The target is a DUF4326 domain-containing protein from Pseudomonadota.

Target sequence: MTPKRIQLRRARGWRMPENTVKVDRSTPWGNPFITGKHGTRAECVELYRGLMAGFICLTTFNADKQKAAREHVIHHIDELRGKNLACWCPPDAPCHADVLLEIANREETP

Starting minibinder: MSKEEIKKEMLKLLKEMREELKEDLKNPMGKRSFKMSKELEKELEKVGGEDVKEVIEKYRIKKQIIFRATEKADRFIELAKQLQ

All structures and binding effects described here are computed predictions, not measurements.

## Round 1: Y59E, I65V, K81E

Binder Y59 and I65 both hydrogen-bond to target T59. I65 also rests against T59 and pairs backbones with target L58, while binder K81 forms a salt bridge with target D64. These substitutions are predicted to weaken binding greatly, leaving no reliable binding mode. E81 may repel D64, but the effects cannot be separated.

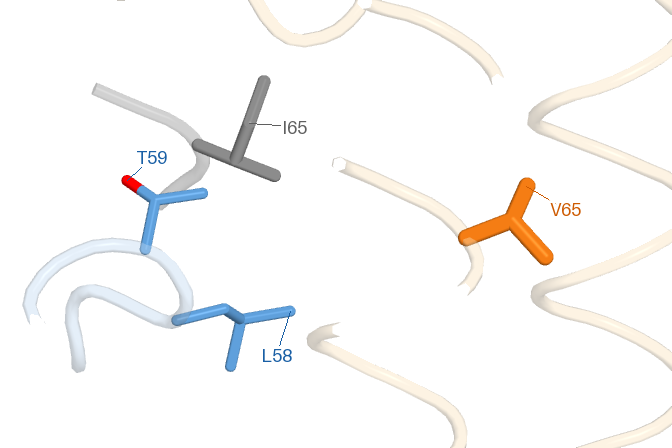
I65V on the earlier pose, with the old side chain gray, the new one orange, and target L58 and T59 blue. Each close-up shows one of several predicted models, with close polar atoms joined by dashes; some don't hold up in repeat predictions, and the text doesn't count them.

## Round 2: R60I, I66A, A69M

In the starting binder, R60 touches target F61, I66 touches target L47, F55 and C57, and A69 touches target I56 while pairing backbones with G54. A large boost in binding is predicted, making this the best design so far.

I60 now meets target L58 and T59, A66 gives up L47, and M69 reaches target R70. Binder L21, N27 and M29 gather around F55, although I65 and R68 lose contacts. Less bulk at 66 and a longer nonpolar chain at 69 may improve the fit.

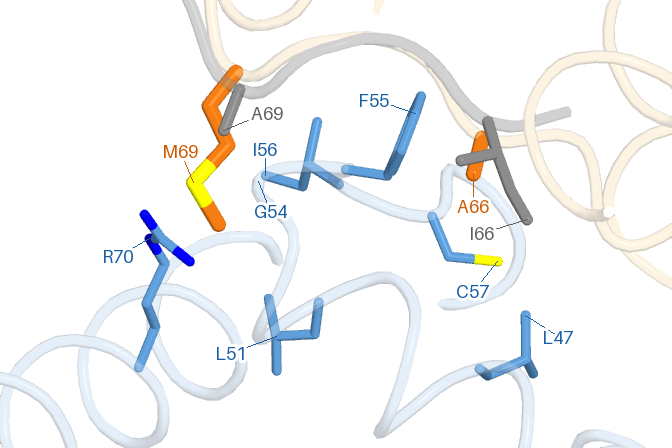
A69M and I66A with target L47, F55, I56, C57 and R70.

## Round 3: N27M, F67R, I77F

Binder N27 touches target F55, F67 lies against target L58 and pairs backbones with I56, and I77 contacts target I56, L58 and A63. The trio is predicted to diminish binding sharply and is dropped.

Those contacts survive, and binder R68 replaces L21 against F55, so the contacts explain little. Placing charged R67 against nonpolar L58 may be costly.

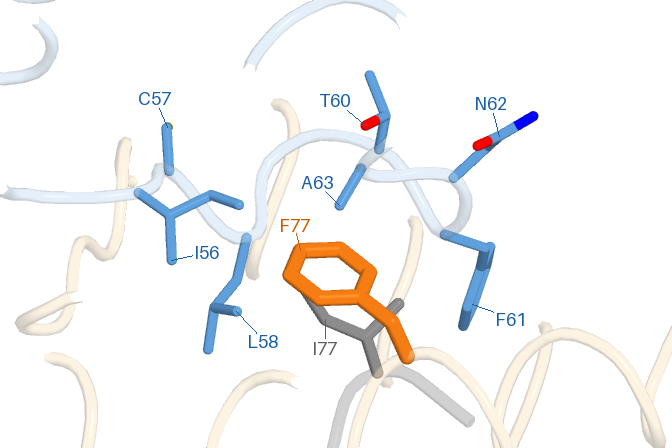
I77F beside target I56, L58 and A63.

## Round 4: R68K, M69Y

Binder R68 only grazes target G54 to I56, whereas M69 sits against target G54, I56 and R70. Binding is predicted to weaken, so neither substitution stays.

K68 remains peripheral. Y69 keeps the backbone bond but trades packing against G54 for target K67, perhaps because a rigid ring fits less snugly than methionine.

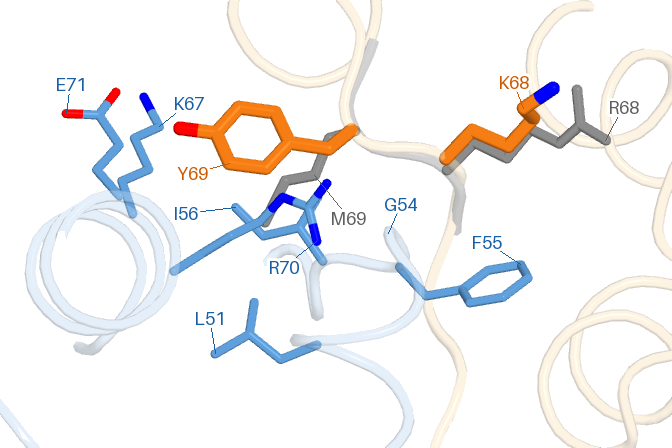
M69Y and R68K near target G54, I56, K67 and R70.

## Round 5: K42E, F67Q

Binder K42 has no lasting target contact, while F67 covers target L58. This pair is predicted to weaken binding severely and is discarded.

No dependable complex emerges. Polar glutamine is probably a poor partner for leucine, though the charge reversal at 42 could contribute.

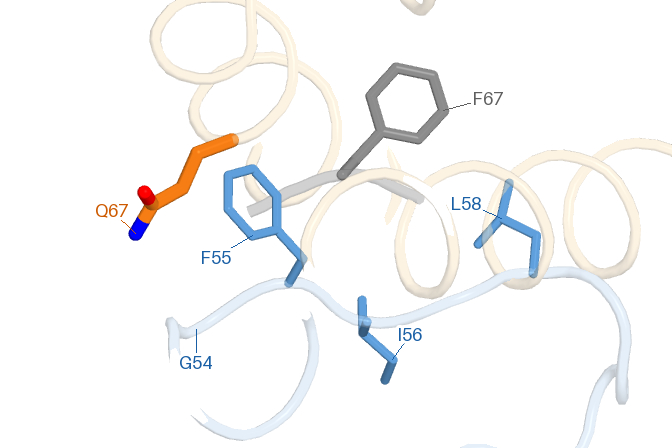
F67Q overlaid on the earlier pose, by target I56 and L58.

## Round 6: R68Y, F76N

Binder R68 skims the target strand around F55, and binder F76 leans on target L58. The prediction is greatly diminished binding, and both are set aside.

The binder's placement becomes uncertain. Asparagine may strip nonpolar cover from L58, but the tyrosine could also matter.

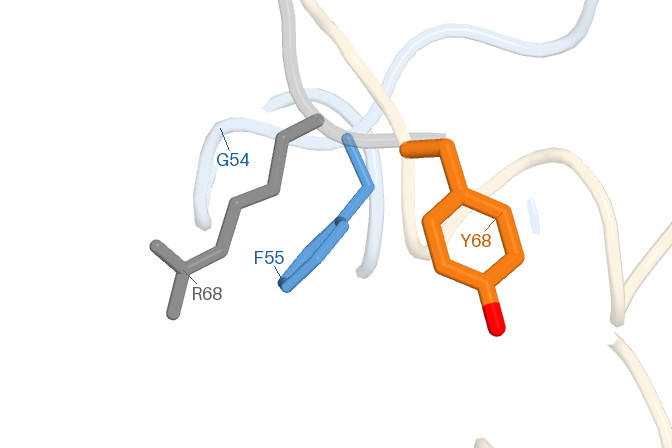
R68Y next to target G54 and F55.

## Round 7: L21R, I60V

Binder L21 contacts target F55, and I60 contacts target L58 and T59. Together the substitutions are predicted to strengthen binding, and both join the best design so far.

R21 leaves the interface and V60 keeps only T59. Binder R68, however, now lies against F55 and hydrogen-bonds to the backbone of target A53, suggesting an indirect benefit.

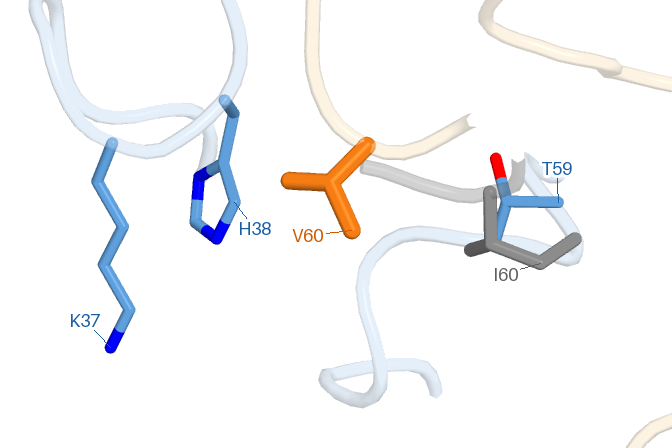
I60V near target K37, H38 and T59, with the old binder overlaid on the new pose.

## Round 8: I56P, K62G

Binder I56 and K62 sit in helix 4, neither steadily touching the target. Replacing them is predicted to weaken binding substantially, so they remain.

G62 just brushes target E43, while binder N27, M29 and A66 all lose target F55. Proline and glycine tend to destabilize helices, which could shift distant contacts.

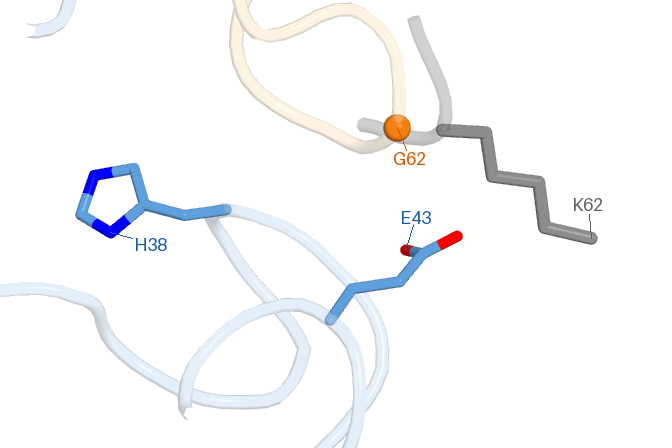
K62G with target H38 and E43.

## Round 9: I56M, I65L

Binder I56 makes no persistent contact, and I65, in a loop, pairs backbones with target L58. Predicted binding diminishes steeply, and the pair is dropped.

Both new side chains reach target T59, and binder Q84 meets target F61. Meanwhile, binder N27 loses target F55 and M29 loses target L47, losses that may outweigh the gains.

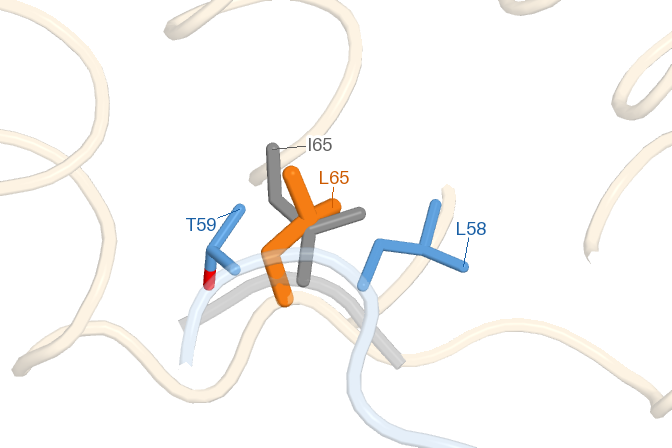
I65L beside target L58 and T59.

## Round 10: I65M, R68L, F76W

Binder I65 and F76 engage target L58 through backbone and side chain respectively, while R68 holds target A53 and F55. Binding is predicted to stay about level, and the best design so far stands.

M65 preserves the backbone bond, L68 contacts target G54 and F55 without the A53 bond, and W76 scarcely reaches L58. Elsewhere, new contacts from binder S33 and I61 may offset losses at N27, Q64 and A66.

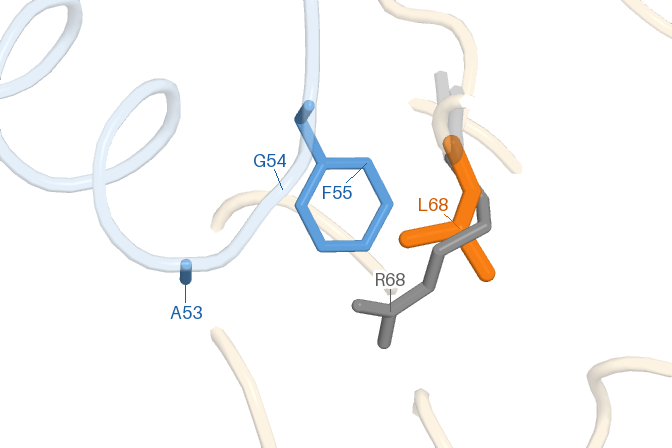
R68L alongside target A53, G54 and F55.

## Round 11: V60F, R68N

Binder V60 touches target T59, and R68 bridges target A53 and F55. The substitutions are predicted to diminish binding and are not kept.

F60 spreads across target L58, T59 and T60, but N68 makes only glancing contact, and binder M69 stops packing against target G54. Asparagine is probably too short to replace arginine here.

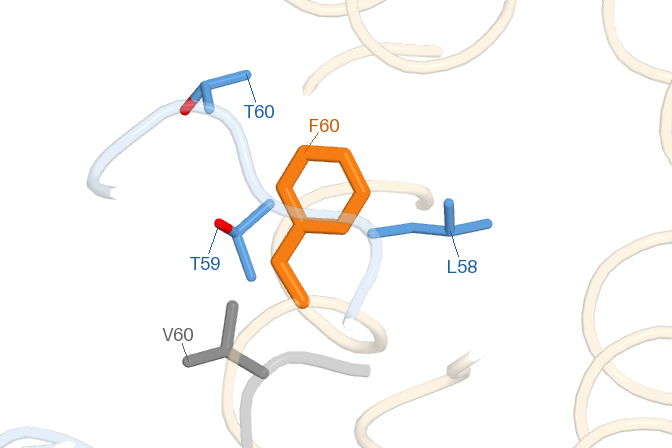
V60F by target L58, T59 and T60, with the old binder placed on the new pose.

## Round 12: D24S, I61P

Binder D24, in helix 2, rests against target F55, while I61 has no stable contact. Much weaker binding is predicted, and neither substitution carries forward.

S24 disengages and P61 only skirts target K37 and H38. Despite some new contacts elsewhere, binder A66 loses F55 and R68 loses its bond to target A53. Proline plausibly distorts helix 4.

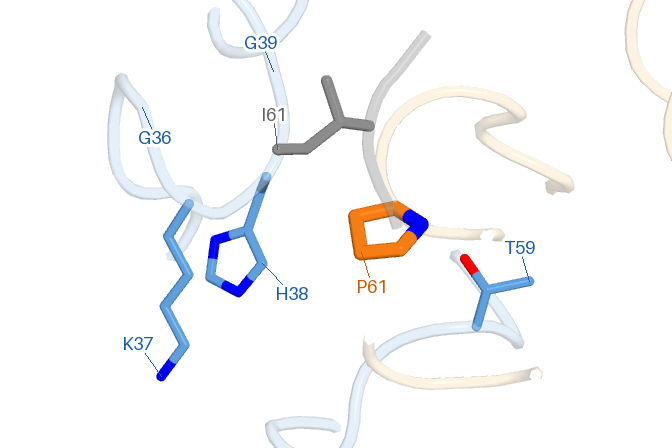
I61P near target K37 and H38.

## Round 13: M29Q, F67M

Binder M29, in helix 3, touches target L47 and F55, while F67 engages target I56 and L58. The pair is predicted to weaken binding drastically and is abandoned.

The binder shifts, with Q29 disengaged and M67 against target E43 and E46. Even a nonpolar replacement may not do the phenyl ring's job, though losing M29 could equally drive the move.

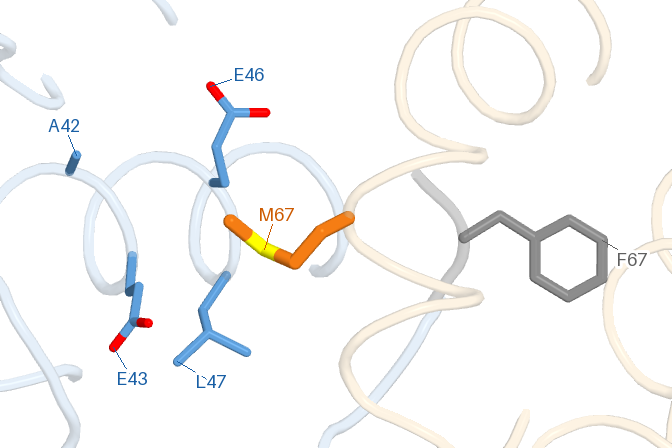
F67M by target E43 and E46, with the old binder superposed on the new pose.

## Round 14: D24F, V60N, I61S

Binder D24 contacts target F55, V60 contacts target T59, and I61 lacks a steady partner. These substitutions are predicted to diminish binding heavily and are discarded.

Without a trustworthy complex, the cause is unclear. Two polar replacements might loosen the packing of helix 4.

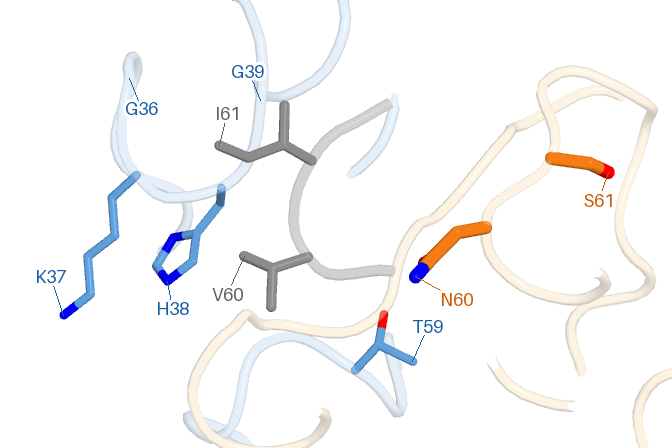
V60N and I61S on the earlier pose, near target K37, H38 and T59.

## Round 15: E57V, K63Y

Binder E57 and K63, both in helix 4, have no sustained target contact. Replacing them is predicted to boost binding, giving a new best design so far.

Neither new residue engages the target steadily either, although binder I65 now nestles against target L58. The contacts explain little, but the helix may settle differently.

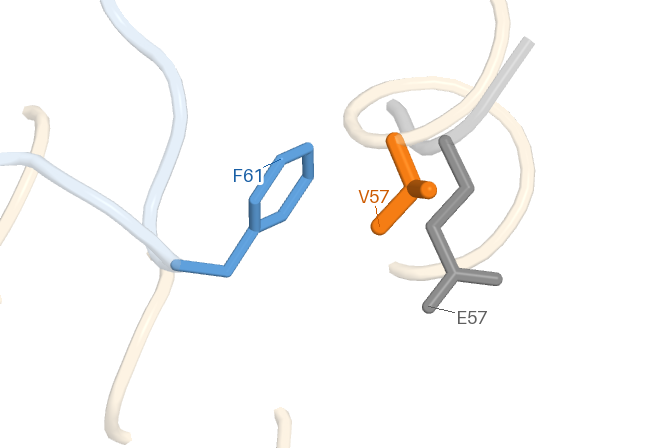
E57V with target F61.

## Round 16: A66F, Q84S

Binder A66 fits against target F55 and C57, and Q84 hydrogen-bonds to target T60. Binding is predicted to weaken greatly, so both are left out.

No convincing arrangement results. Phenylalanine may crowd the paired strands apart, and serine may fall short of T60.

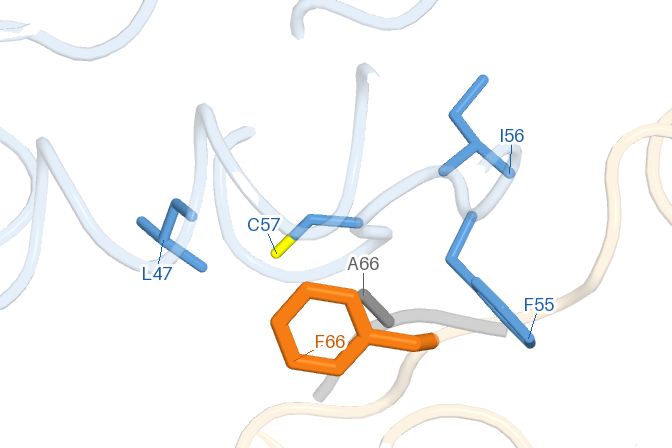
A66F among target L47, F55, I56 and C57.

## The resulting design

The best design overall carries L21R, E57V, R60V, K63Y, I66A and A69M, which together are predicted to strengthen binding greatly over the start.

Final sequence: MSKEEIKKEMLKLLKEMREERKEDLKNPMGKRSFKMSKELEKELEKVGGEDVKEVIVKYVIKYQIAFRMTEKADRFIELAKQLQ

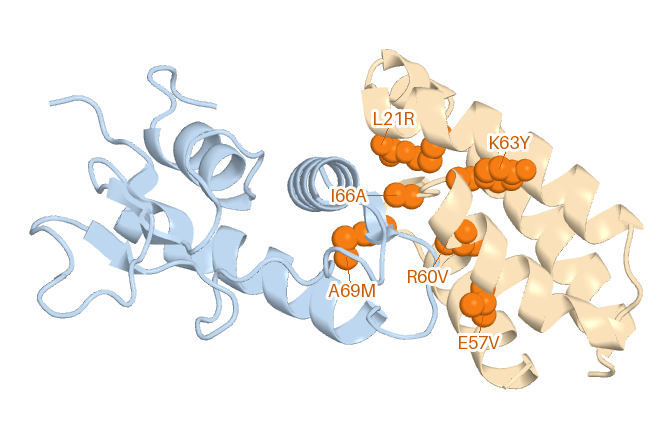
The final complex, with the target pale blue, the binder pale orange and the substituted side chains as orange spheres.

## What this target wants

The predictions favor backbone pairing from binder positions 65, 67 and 69 to target L58, I56 and G54. Because substitutions always come in groups, side-chain preferences are inferences: a small residue at 66, phenylalanine at 67 and a flexible nonpolar chain at 69. Arginine at 68 reaches target A53 and F55, though leucine seems tolerable.

Around that strand, the favored binder covers target L58 with nonpolar V60, I65, F76 and I77, surrounds target F55 with D24, N27 and M29, and pairs D74 with target K67.

The predictions argue against bulk at binder position 66, polar replacements at 29, 67 or 76, and proline or glycine in helix 4. They also disfavor gaining contacts near target T59 at the expense of those around F55.